# Nanobody contacts on the helical face of a DUF982 domain protein

## The starting design and how it sat

The target was a DUF982 domain-containing protein from the Rhizobium/Agrobacterium group, and the binder was a nanobody. Every structure and every statement about binding here comes from computer modelling, not from laboratory measurement. Residues are numbered sequentially along each chain.

Target sequence: MERDNLHIFSPVIISLGDANPDRTISSVEEAAEELLTEWPIDDGDRYYEAVKACLDCITSNADPDFARTAFVQAAEEAGMSIKGDIFRHL

Starting design: QVQLVESGGGLVQPGGSLRLSCVASGFTGSYLTANWFRQAPGKEREFVAGVLVEANILYYADSVKGRFTVSRDDAKNTVYLQMNSLKPEDTGVYYCKRLPYGSSPALWGQGTQVTVSS

Modelled complex:
Amino acid sequence: MERDNLHIFSPVIISLGDANPDRTISSVEEAAEELLTEWPIDDGDRYYEAVKACLDCITSNADPDFARTAFVQAAEEAGMSIKGDIFRHL
Amino acid sequence: QVQLVESGGGLVQPGGSLRLSCVASGFTGSYLTANWFRQAPGKEREFVAGVLVEANILYYADSVKGRFTVSRDDAKNTVYLQMNSLKPEDTGVYYCKRLPYGSSPALWGQGTQVTVSS
Repeated sequence: MERDNLHIFSPVIISLGDANPDRTISSVEEAAEELLTEWPIDDGDRYYEAVKACLDCITSNADPDFARTAFVQAAEEAGMSIKGDIFRHL
Repeated sequence: QVQLVESGGGLVQPGGSLRLSCVASGFTGSYLTANWFRQAPGKEREFVAGVLVEANILYYADSVKGRFTVSRDDAKNTVYLQMNSLKPEDTGVYYCKRLPYGSSPALWGQGTQVTVSS
């Protein structure tokens, strides 16, 4: 397992609520770390899809934007707010 | 059905070591993740260490970095947590969690007690 490259995407700012600091996620590796270490739920369909999308990007160099999209959907499933992205109108 | 069984917990003095095992039986397929969590009395469960399996990327909580090591024996479908330089703050029930490939629900073990005390 020789690869350890960061897979960068346009930043996503997530917030779990007033008591928790915002987190800025800007790579697939950071998204995977957040999902594995700090995630408030552990059995959602979007959670599974986000973990798998991150793994696929890291292992096969799939487009980081696919992992970003899956991560955003998992954050919404977990009840997090998404901030700081001009693409919110879509 | 797949079962996860943790073992290797016990009572140890500060500065001591323990090696936890998590055996998955009844399924020989792949896992996306293998994680260790712990829960101290009166506290919420917290992440300790884990691996994104096929990528072989390891994660450690800041409180255990340099002291704990995750390893695997894929032939035995076993994940290990080597815990060195143990502190009283490491006391708690340690749980194994694995996310099977193919969108199965995450699996949890029953937990194994680790107590670090003089």

The starting nanobody lay across target helices and a nearby loop. The site mixed greasy residues (Leu36, Val51, Leu55, Ile58) with two tyrosines (Tyr47, Tyr48), a lysine (Lys52) and acidic residues (Glu33, Asp42, Asp43).

All three binding loops took part. In CDR1, Leu32 rested on the target's Tyr48, Val51 and Lys52, while Thr33 met Leu36. In CDR2, Leu52 and Glu54 touched the target's Leu55, Ile57 touched Ile58, and Tyr59 covered Glu33 and Leu36. In CDR3, Lys97 lay against Asp42, Leu99 against Tyr48 and Val51, and Tyr101 against Lys52, while the backbones of Gly102 and Ser103 hydrogen-bonded to Tyr48. From the framework, Phe47 met Leu36 and Thr37, and Trp108 contacted and hydrogen-bonded to Asp42.

This design was the first template. Each candidate below was compared with the template of its moment, and replaced it only if it was predicted to do better.

## The greasy contacts of the three loops

The first candidate was Leu32Ser/Asn56Arg/Tyr59His/Ser103Arg. Leu32, Tyr59 and Ser103 made the contacts described above; Asn56, in CDR2, only grazed the target's Met1. Predicted affinity was far lower, and the template was kept. The model found no dependable placement, so the new contacts cannot be read. Putting polar serine in place of greasy leucine may have contributed, but the four changes cannot be separated.

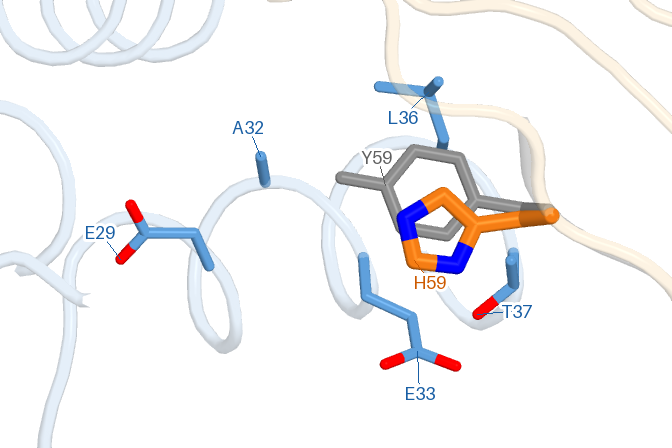
Close-up of Tyr59His laid onto the earlier design's pose, with the old side chain gray, the new one orange and target residues Glu29, Ala32, Glu33, Leu36 and Thr37 blue. In every panel, a dashed line is a polar contact in that particular model; a bond that most other predictions lack is treated as absent in the text.

The next candidate, Leu52Pro/Ile57Val/Leu99Pro/Tyr101Pro, altered two CDR2 and two CDR3 residues. They had touched the target's Leu55, Ile58, Tyr48 with Val51, and Lys52, respectively. The candidate was predicted to bind far worse, and the template stood. Again no trustworthy arrangement emerged. All four new side chains were smaller than the old ones, so lost contact area is a plausible shared cause.

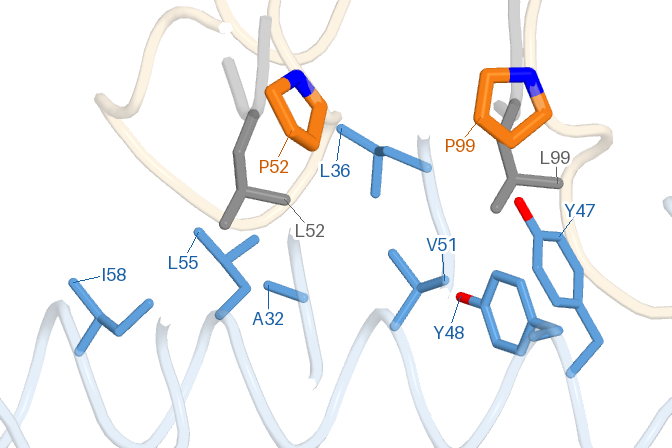
Close-up of Leu52Pro and Leu99Pro laid onto the earlier design's pose, with target residues including Leu36, Tyr48, Val51 and Leu55.

Leu32Gly/Lys97Leu came next. Leu32 covered the target's Tyr48, Val51 and Lys52, and Lys97 in CDR3 lay against Asp42. The pair was predicted to destabilize the complex severely, so neither change was carried forward. The modelled placement was too uncertain to interpret. Glycine has no side chain to cover the greasy patch, and leucine has no charge to offer Asp42; either loss could have mattered.

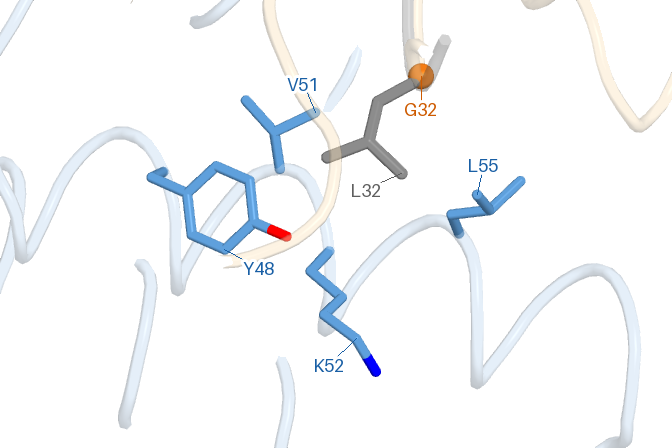
Close-up of Leu32Gly laid onto the earlier design's pose, with target residues Tyr48, Val51, Lys52 and Leu55.

Thr33Ile/Leu52Tyr/Ile57Tyr/Tyr59Phe followed. The old residues touched the target's Leu36, Leu55, Ile58, and Glu33 with Leu36, in that order. Predicted affinity was about the same, and the template stayed. The binder shifted in its modelled position. Ile33 now met Val51; Tyr52 met Leu55 and Thr59 and hydrogen-bonded to Asp56; Tyr57 met Ile58 and Thr59; and Phe59 met Met1 and Leu36. The binder's Glu54 left Leu55 for a salt bridge with Lys52, but also came near the like-charged Asp56. These gains and losses may roughly have cancelled.

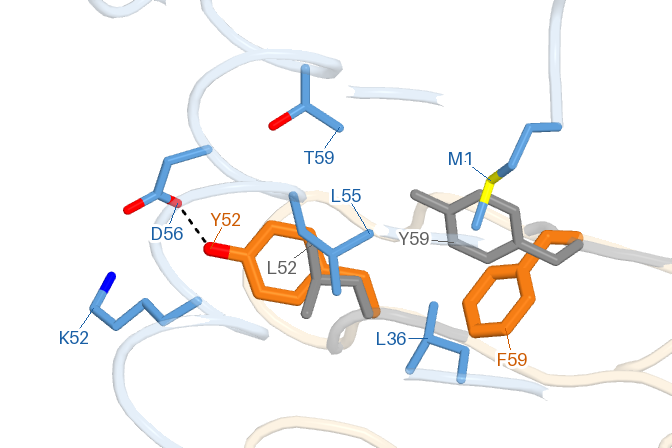
Close-up of Leu52Tyr and Tyr59Phe, with the old binder laid onto the new pose and target residues including Met1, Leu36, Leu55, Asp56 and Thr59.

The following candidate was Leu32Thr/Glu54Trp/Tyr101Leu/Ser103Ile. Leu32 touched the target's Tyr48, Val51 and Lys52; Glu54 touched Leu55; Tyr101 touched Lys52; and Ser103 met Tyr48, partly through its backbone. The group was predicted to diminish binding greatly, and the template remained. No reliable set of contacts was available. Threonine is smaller and more polar than leucine, which may have weakened the greasy patch, though the other three changes are equally open to blame.

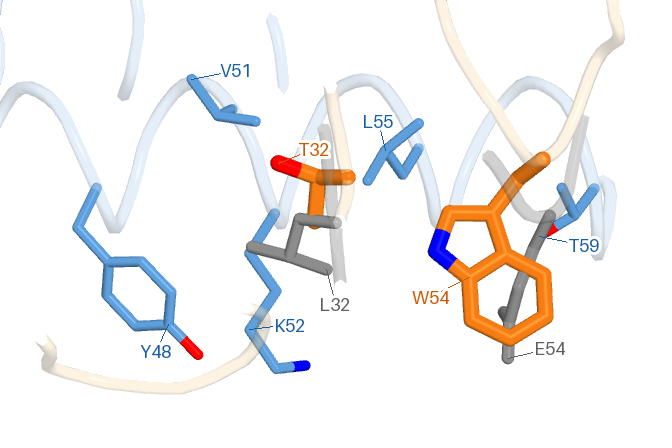
Close-up of Leu32Thr and Glu54Trp, with target residues Tyr48, Val51, Lys52, Leu55 and Thr59.

## CDR3, Tyr59 and position 35

Ala34Ser/Leu99Ile paired a CDR1 residue that had no steady contact with the CDR3 leucine on the target's Tyr48 and Val51. The modelled interaction got stronger, and both changes entered the template. Ser34 still touched nothing steadily, while Ile99 met Tyr47 and Tyr48. Leu32 gained contact with the target's Leu55, and Trp108 lost its hydrogen bond to Asp42. The altered greasy contacts may have helped, but the two changes were not tested apart.

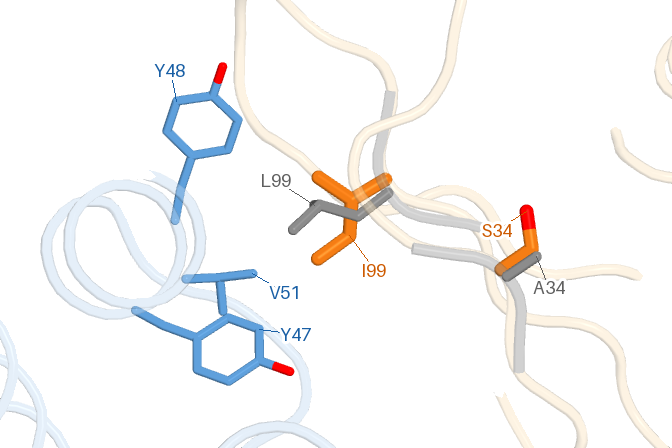
Close-up of Leu99Ile and Ala34Ser, with target residues Tyr47, Tyr48 and Val51.

Tyr59Asn was a single change in CDR2. In the current template Tyr59 covered the target's Glu33, Leu36 and Thr37. Predicted binding was far worse, and tyrosine was kept. The placement of the altered binder was not reliable enough to describe. Asparagine is smaller and lacks an aromatic ring, so it probably could not cover the same surface.

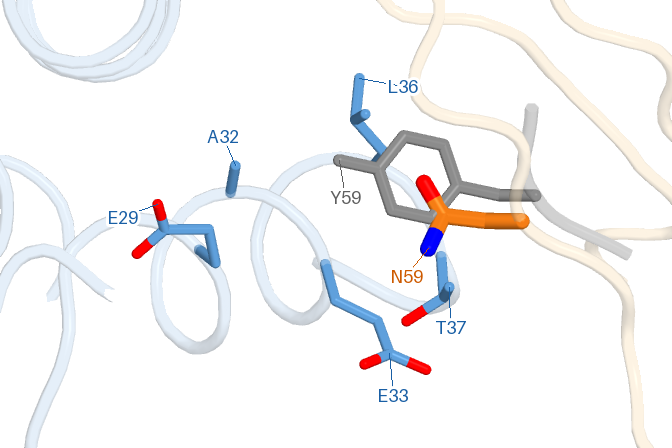
Close-up of Tyr59Asn, with target residues Glu29, Ala32, Glu33, Leu36 and Thr37.

Asn35Arg, also a single change, sat in CDR1, where Asn35 only brushed the target's Leu36. It was predicted to boost binding and became part of the template. The Arg35 side chain lay on Leu36 and hydrogen-bonded to its backbone, hydrogen-bonded to Tyr47, and formed a salt bridge with Asp42. Lys97 gained a salt bridge with Asp42 too, while Trp108 lost its contact there. A long, positively charged side chain probably suited this spot because it could reach an acidic partner.

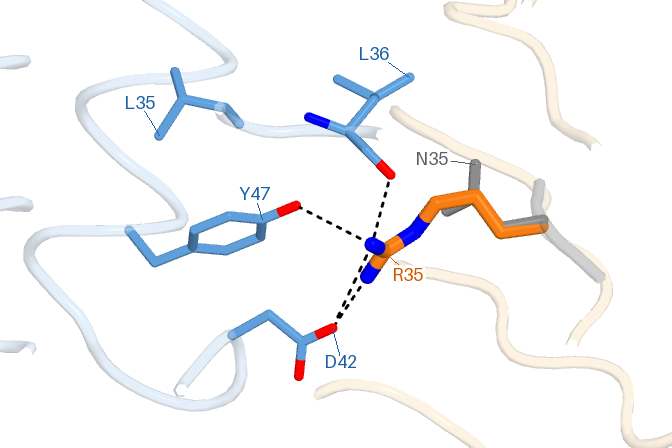
Close-up of Asn35Arg, with target residues Leu35, Leu36, Asp42 and Tyr47.

Tyr31Phe/Ile99Arg/Pro100Leu/Ser104His combined one CDR1 change with three in CDR3. Ile99 lay on the target's Tyr47 and Tyr48, Pro100 grazed Tyr48, and Tyr31 and Ser104 had no steady contact. The complex was predicted to be more stable, and all four changes joined the template. Arg99 kept contact with Tyr47 and its side chain hydrogen-bonded to the backbone of Asp42; the other three positions were little altered in their contacts. The new polar contact may explain the gain, but arginine was not tested alone.

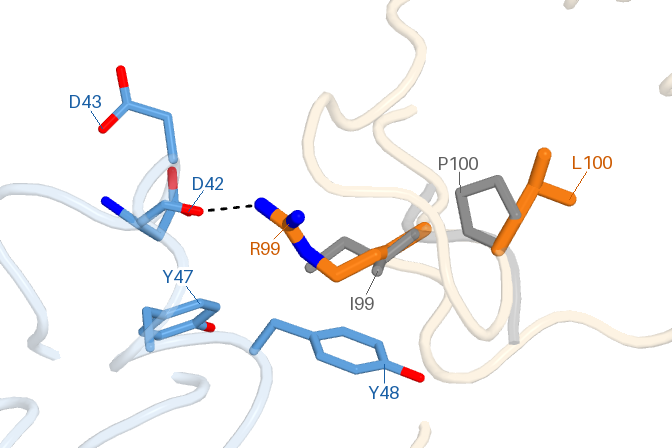
Close-up of Ile99Arg and Pro100Leu, with target residues Asp42, Asp43, Tyr47 and Tyr48.

Glu54Tyr/Tyr59Arg returned to CDR2. Glu54 touched the target's Leu55, and Tyr59 covered Ala32, Glu33, Leu36 and Thr37. The pair was predicted to weaken the complex greatly, and was dropped. Tyr54 only skimmed Leu55 and Thr59. Arg59 made a salt bridge with Glu33 and still touched Leu36 and Thr37, but came close to the target's Arg23. That like-charge repulsion may have contributed, although the remaining contacts do not fully explain so large a fall.

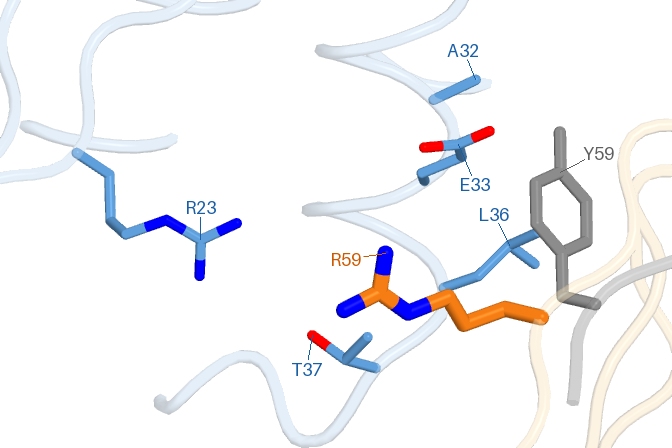
Close-up of Tyr59Arg, with target residues Arg23, Ala32, Glu33, Leu36 and Thr37.

Arg35Asn restored the original CDR1 residue within the newer template. Arg35 had its salt bridge with Asp42 and its contacts with Leu36 and Tyr47. Predicted affinity was lower, so arginine stayed. Asn35 merely brushed Leu36. The shorter, uncharged side chain probably could not replace the charged and polar contacts.

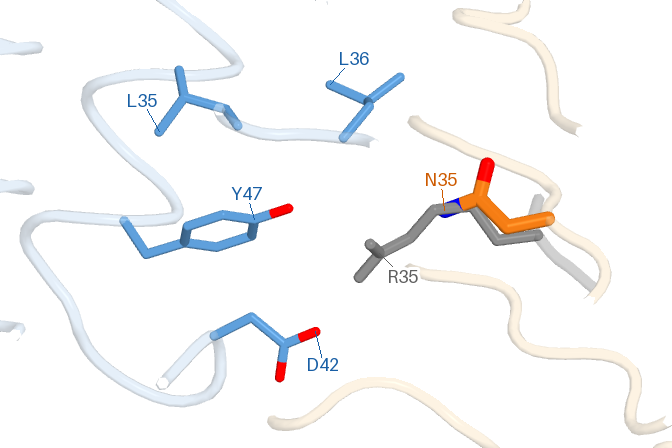
Close-up of Arg35Asn, with target residues Leu35, Leu36, Asp42 and Tyr47.

Leu32Asn/Arg35Thr/Arg99Val/Tyr101Asp spanned CDR1 and CDR3. Leu32 met the target's Tyr48 and Val51; Arg35 and Arg99 both engaged Asp42 and Tyr47, with Arg35 also on Leu36; and Tyr101 met Lys52 and Leu55. The combination was predicted to bind far worse, leaving the template unchanged. Its contacts could not be assigned with confidence. Losing two positive charges near acidic Asp42 may have hurt, but the changes came together.

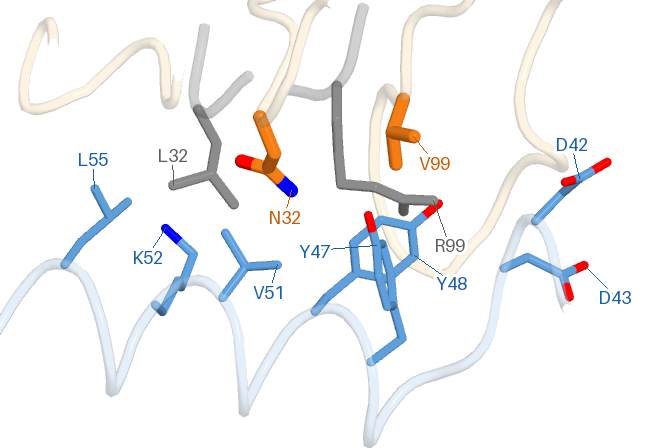
Close-up of Arg99Val and Leu32Asn, with target residues including Asp42, Tyr47, Tyr48, Val51 and Leu55.

## The CDR2 edge, the CDR3 turn and Thr33

Leu52Ser/Ala55Lys altered two CDR2 residues: Leu52 lay on the target's Leu55, and Ala55 grazed Leu55, Ile58 and Thr59. The modelled interaction got much weaker, and the template was retained. Ser52 still touched Leu55 and Lys55 met Thr59, but the binder's Glu54 and Tyr101 both lost Leu55. A small polar serine probably covered that leucine less well, though lysine's share is unknown.

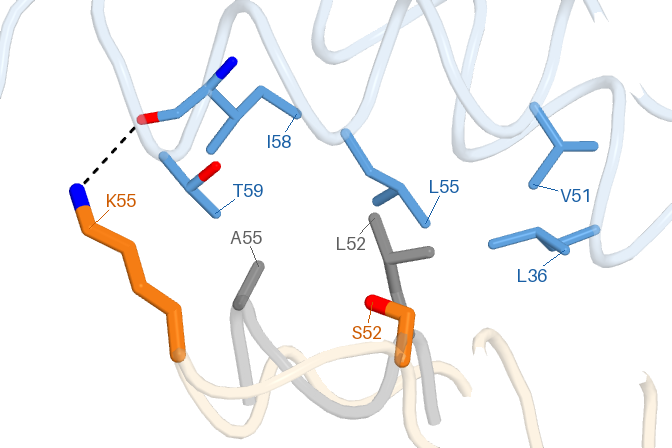
Close-up of Leu52Ser and Ala55Lys, with target residues Leu36, Val51, Leu55, Ile58 and Thr59.

Ile57Leu was tried alone in CDR2, where Ile57 touched the target's Ile58. Predicted binding was essentially unchanged, and isoleucine remained. Leu57 still met Ile58, while Tyr59 lost its contact with Ala32. The two greasy side chains are alike in size, which fits the flat result.

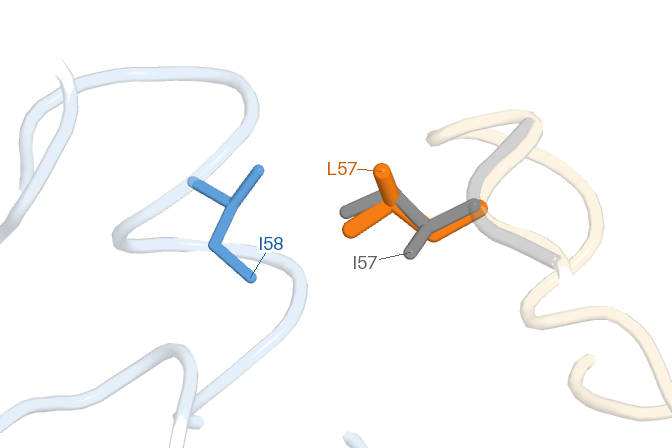
Close-up of Ile57Leu, with target residue Ile58.

Arg35Asn/Ala55Gln/Gly102Phe/His104Arg covered all three loops. Arg35 held Asp42, Leu36 and Tyr47; Ala55 grazed Leu55, Ile58 and Thr59; the backbone of Gly102 hydrogen-bonded to Tyr48; and His104 had no steady contact. The group was predicted to destabilize the complex greatly, and none of it was kept. The new arrangement was too uncertain to read. Arg35Asn alone had cost less, so other changes probably added harm; bulky phenylalanine replacing glycine is one candidate cause.

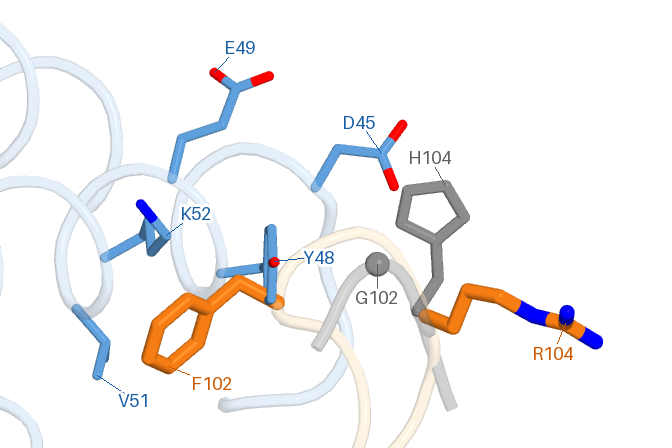
Close-up of Gly102Phe and His104Arg laid onto the earlier design's pose, with target residues Asp45, Tyr48, Glu49, Val51 and Lys52.

Thr33Val was a single CDR1 change at a residue touching the target's Leu36. It was predicted to diminish binding, and threonine was kept. Val33 still lay on Leu36, but Arg99 lost its contact with Tyr47. Valine is close to threonine in size but lacks its hydroxyl group; the contacts do not show clearly why that mattered.

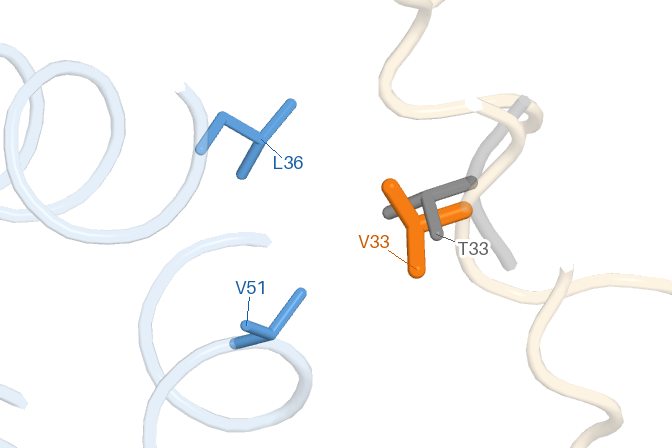
Close-up of Thr33Val, with target residues Leu36 and Val51.

## What this target wants from a binder

The best design overall was the template formed by Tyr31Phe/Ile99Arg/Pro100Leu/Ser104His on top of the earlier Ala34Ser/Leu99Ile and Asn35Arg. Its predicted affinity was far higher than that of the starting design.

Final design: QVQLVESGGGLVQPGGSLRLSCVASGFTGSFLTSRWFRQAPGKEREFVAGVLVEANILYYADSVKGRFTVSRDDAKNTVYLQMNSLKPEDTGVYYCKRRLYGSHPALWGQGTQVTVSS

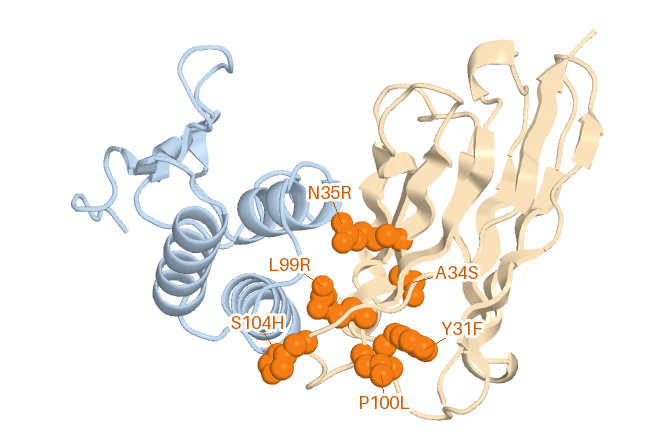
The whole final complex, with the target pale blue, the binder pale orange and the side chains that differ from the start shown as orange spheres.

The clearest lesson concerned position 35. The predictions favored a long, positively charged arginine there, reaching the target's Asp42, Leu36 and Tyr47; asparagine was predicted to be worse whether it was the starting point or the replacement. Arginine at 99 also appeared to suit the area around Asp42 and Tyr47, but its benefit was never isolated.

Position 59 favored a large aromatic residue over the target's Glu33 and Leu36. Asparagine alone was predicted to be very damaging, and histidine and arginine appeared only in failing groups. Phenylalanine was tolerated within a group that shifted the binder.

Greasy leucines at 32 and 52 seemed to suit the patch around the target's Val51 and Leu55. Small or polar replacements always came in poorly predicted combinations, so their individual costs are uncertain; tyrosine at 52 was tolerated in one group. Position 57 accepted leucine as readily as isoleucine. At 33, threonine was favored over valine, for reasons the contacts leave open.

Other cautions are weaker because the changes were grouped: keep Lys97 near Asp42, Tyr101 near Lys52 and Leu55, and the small Gly102 beside Tyr48. On these predictions, a binder should avoid trimming its greasy contacts or stripping positive charge from the Asp42 side of the site.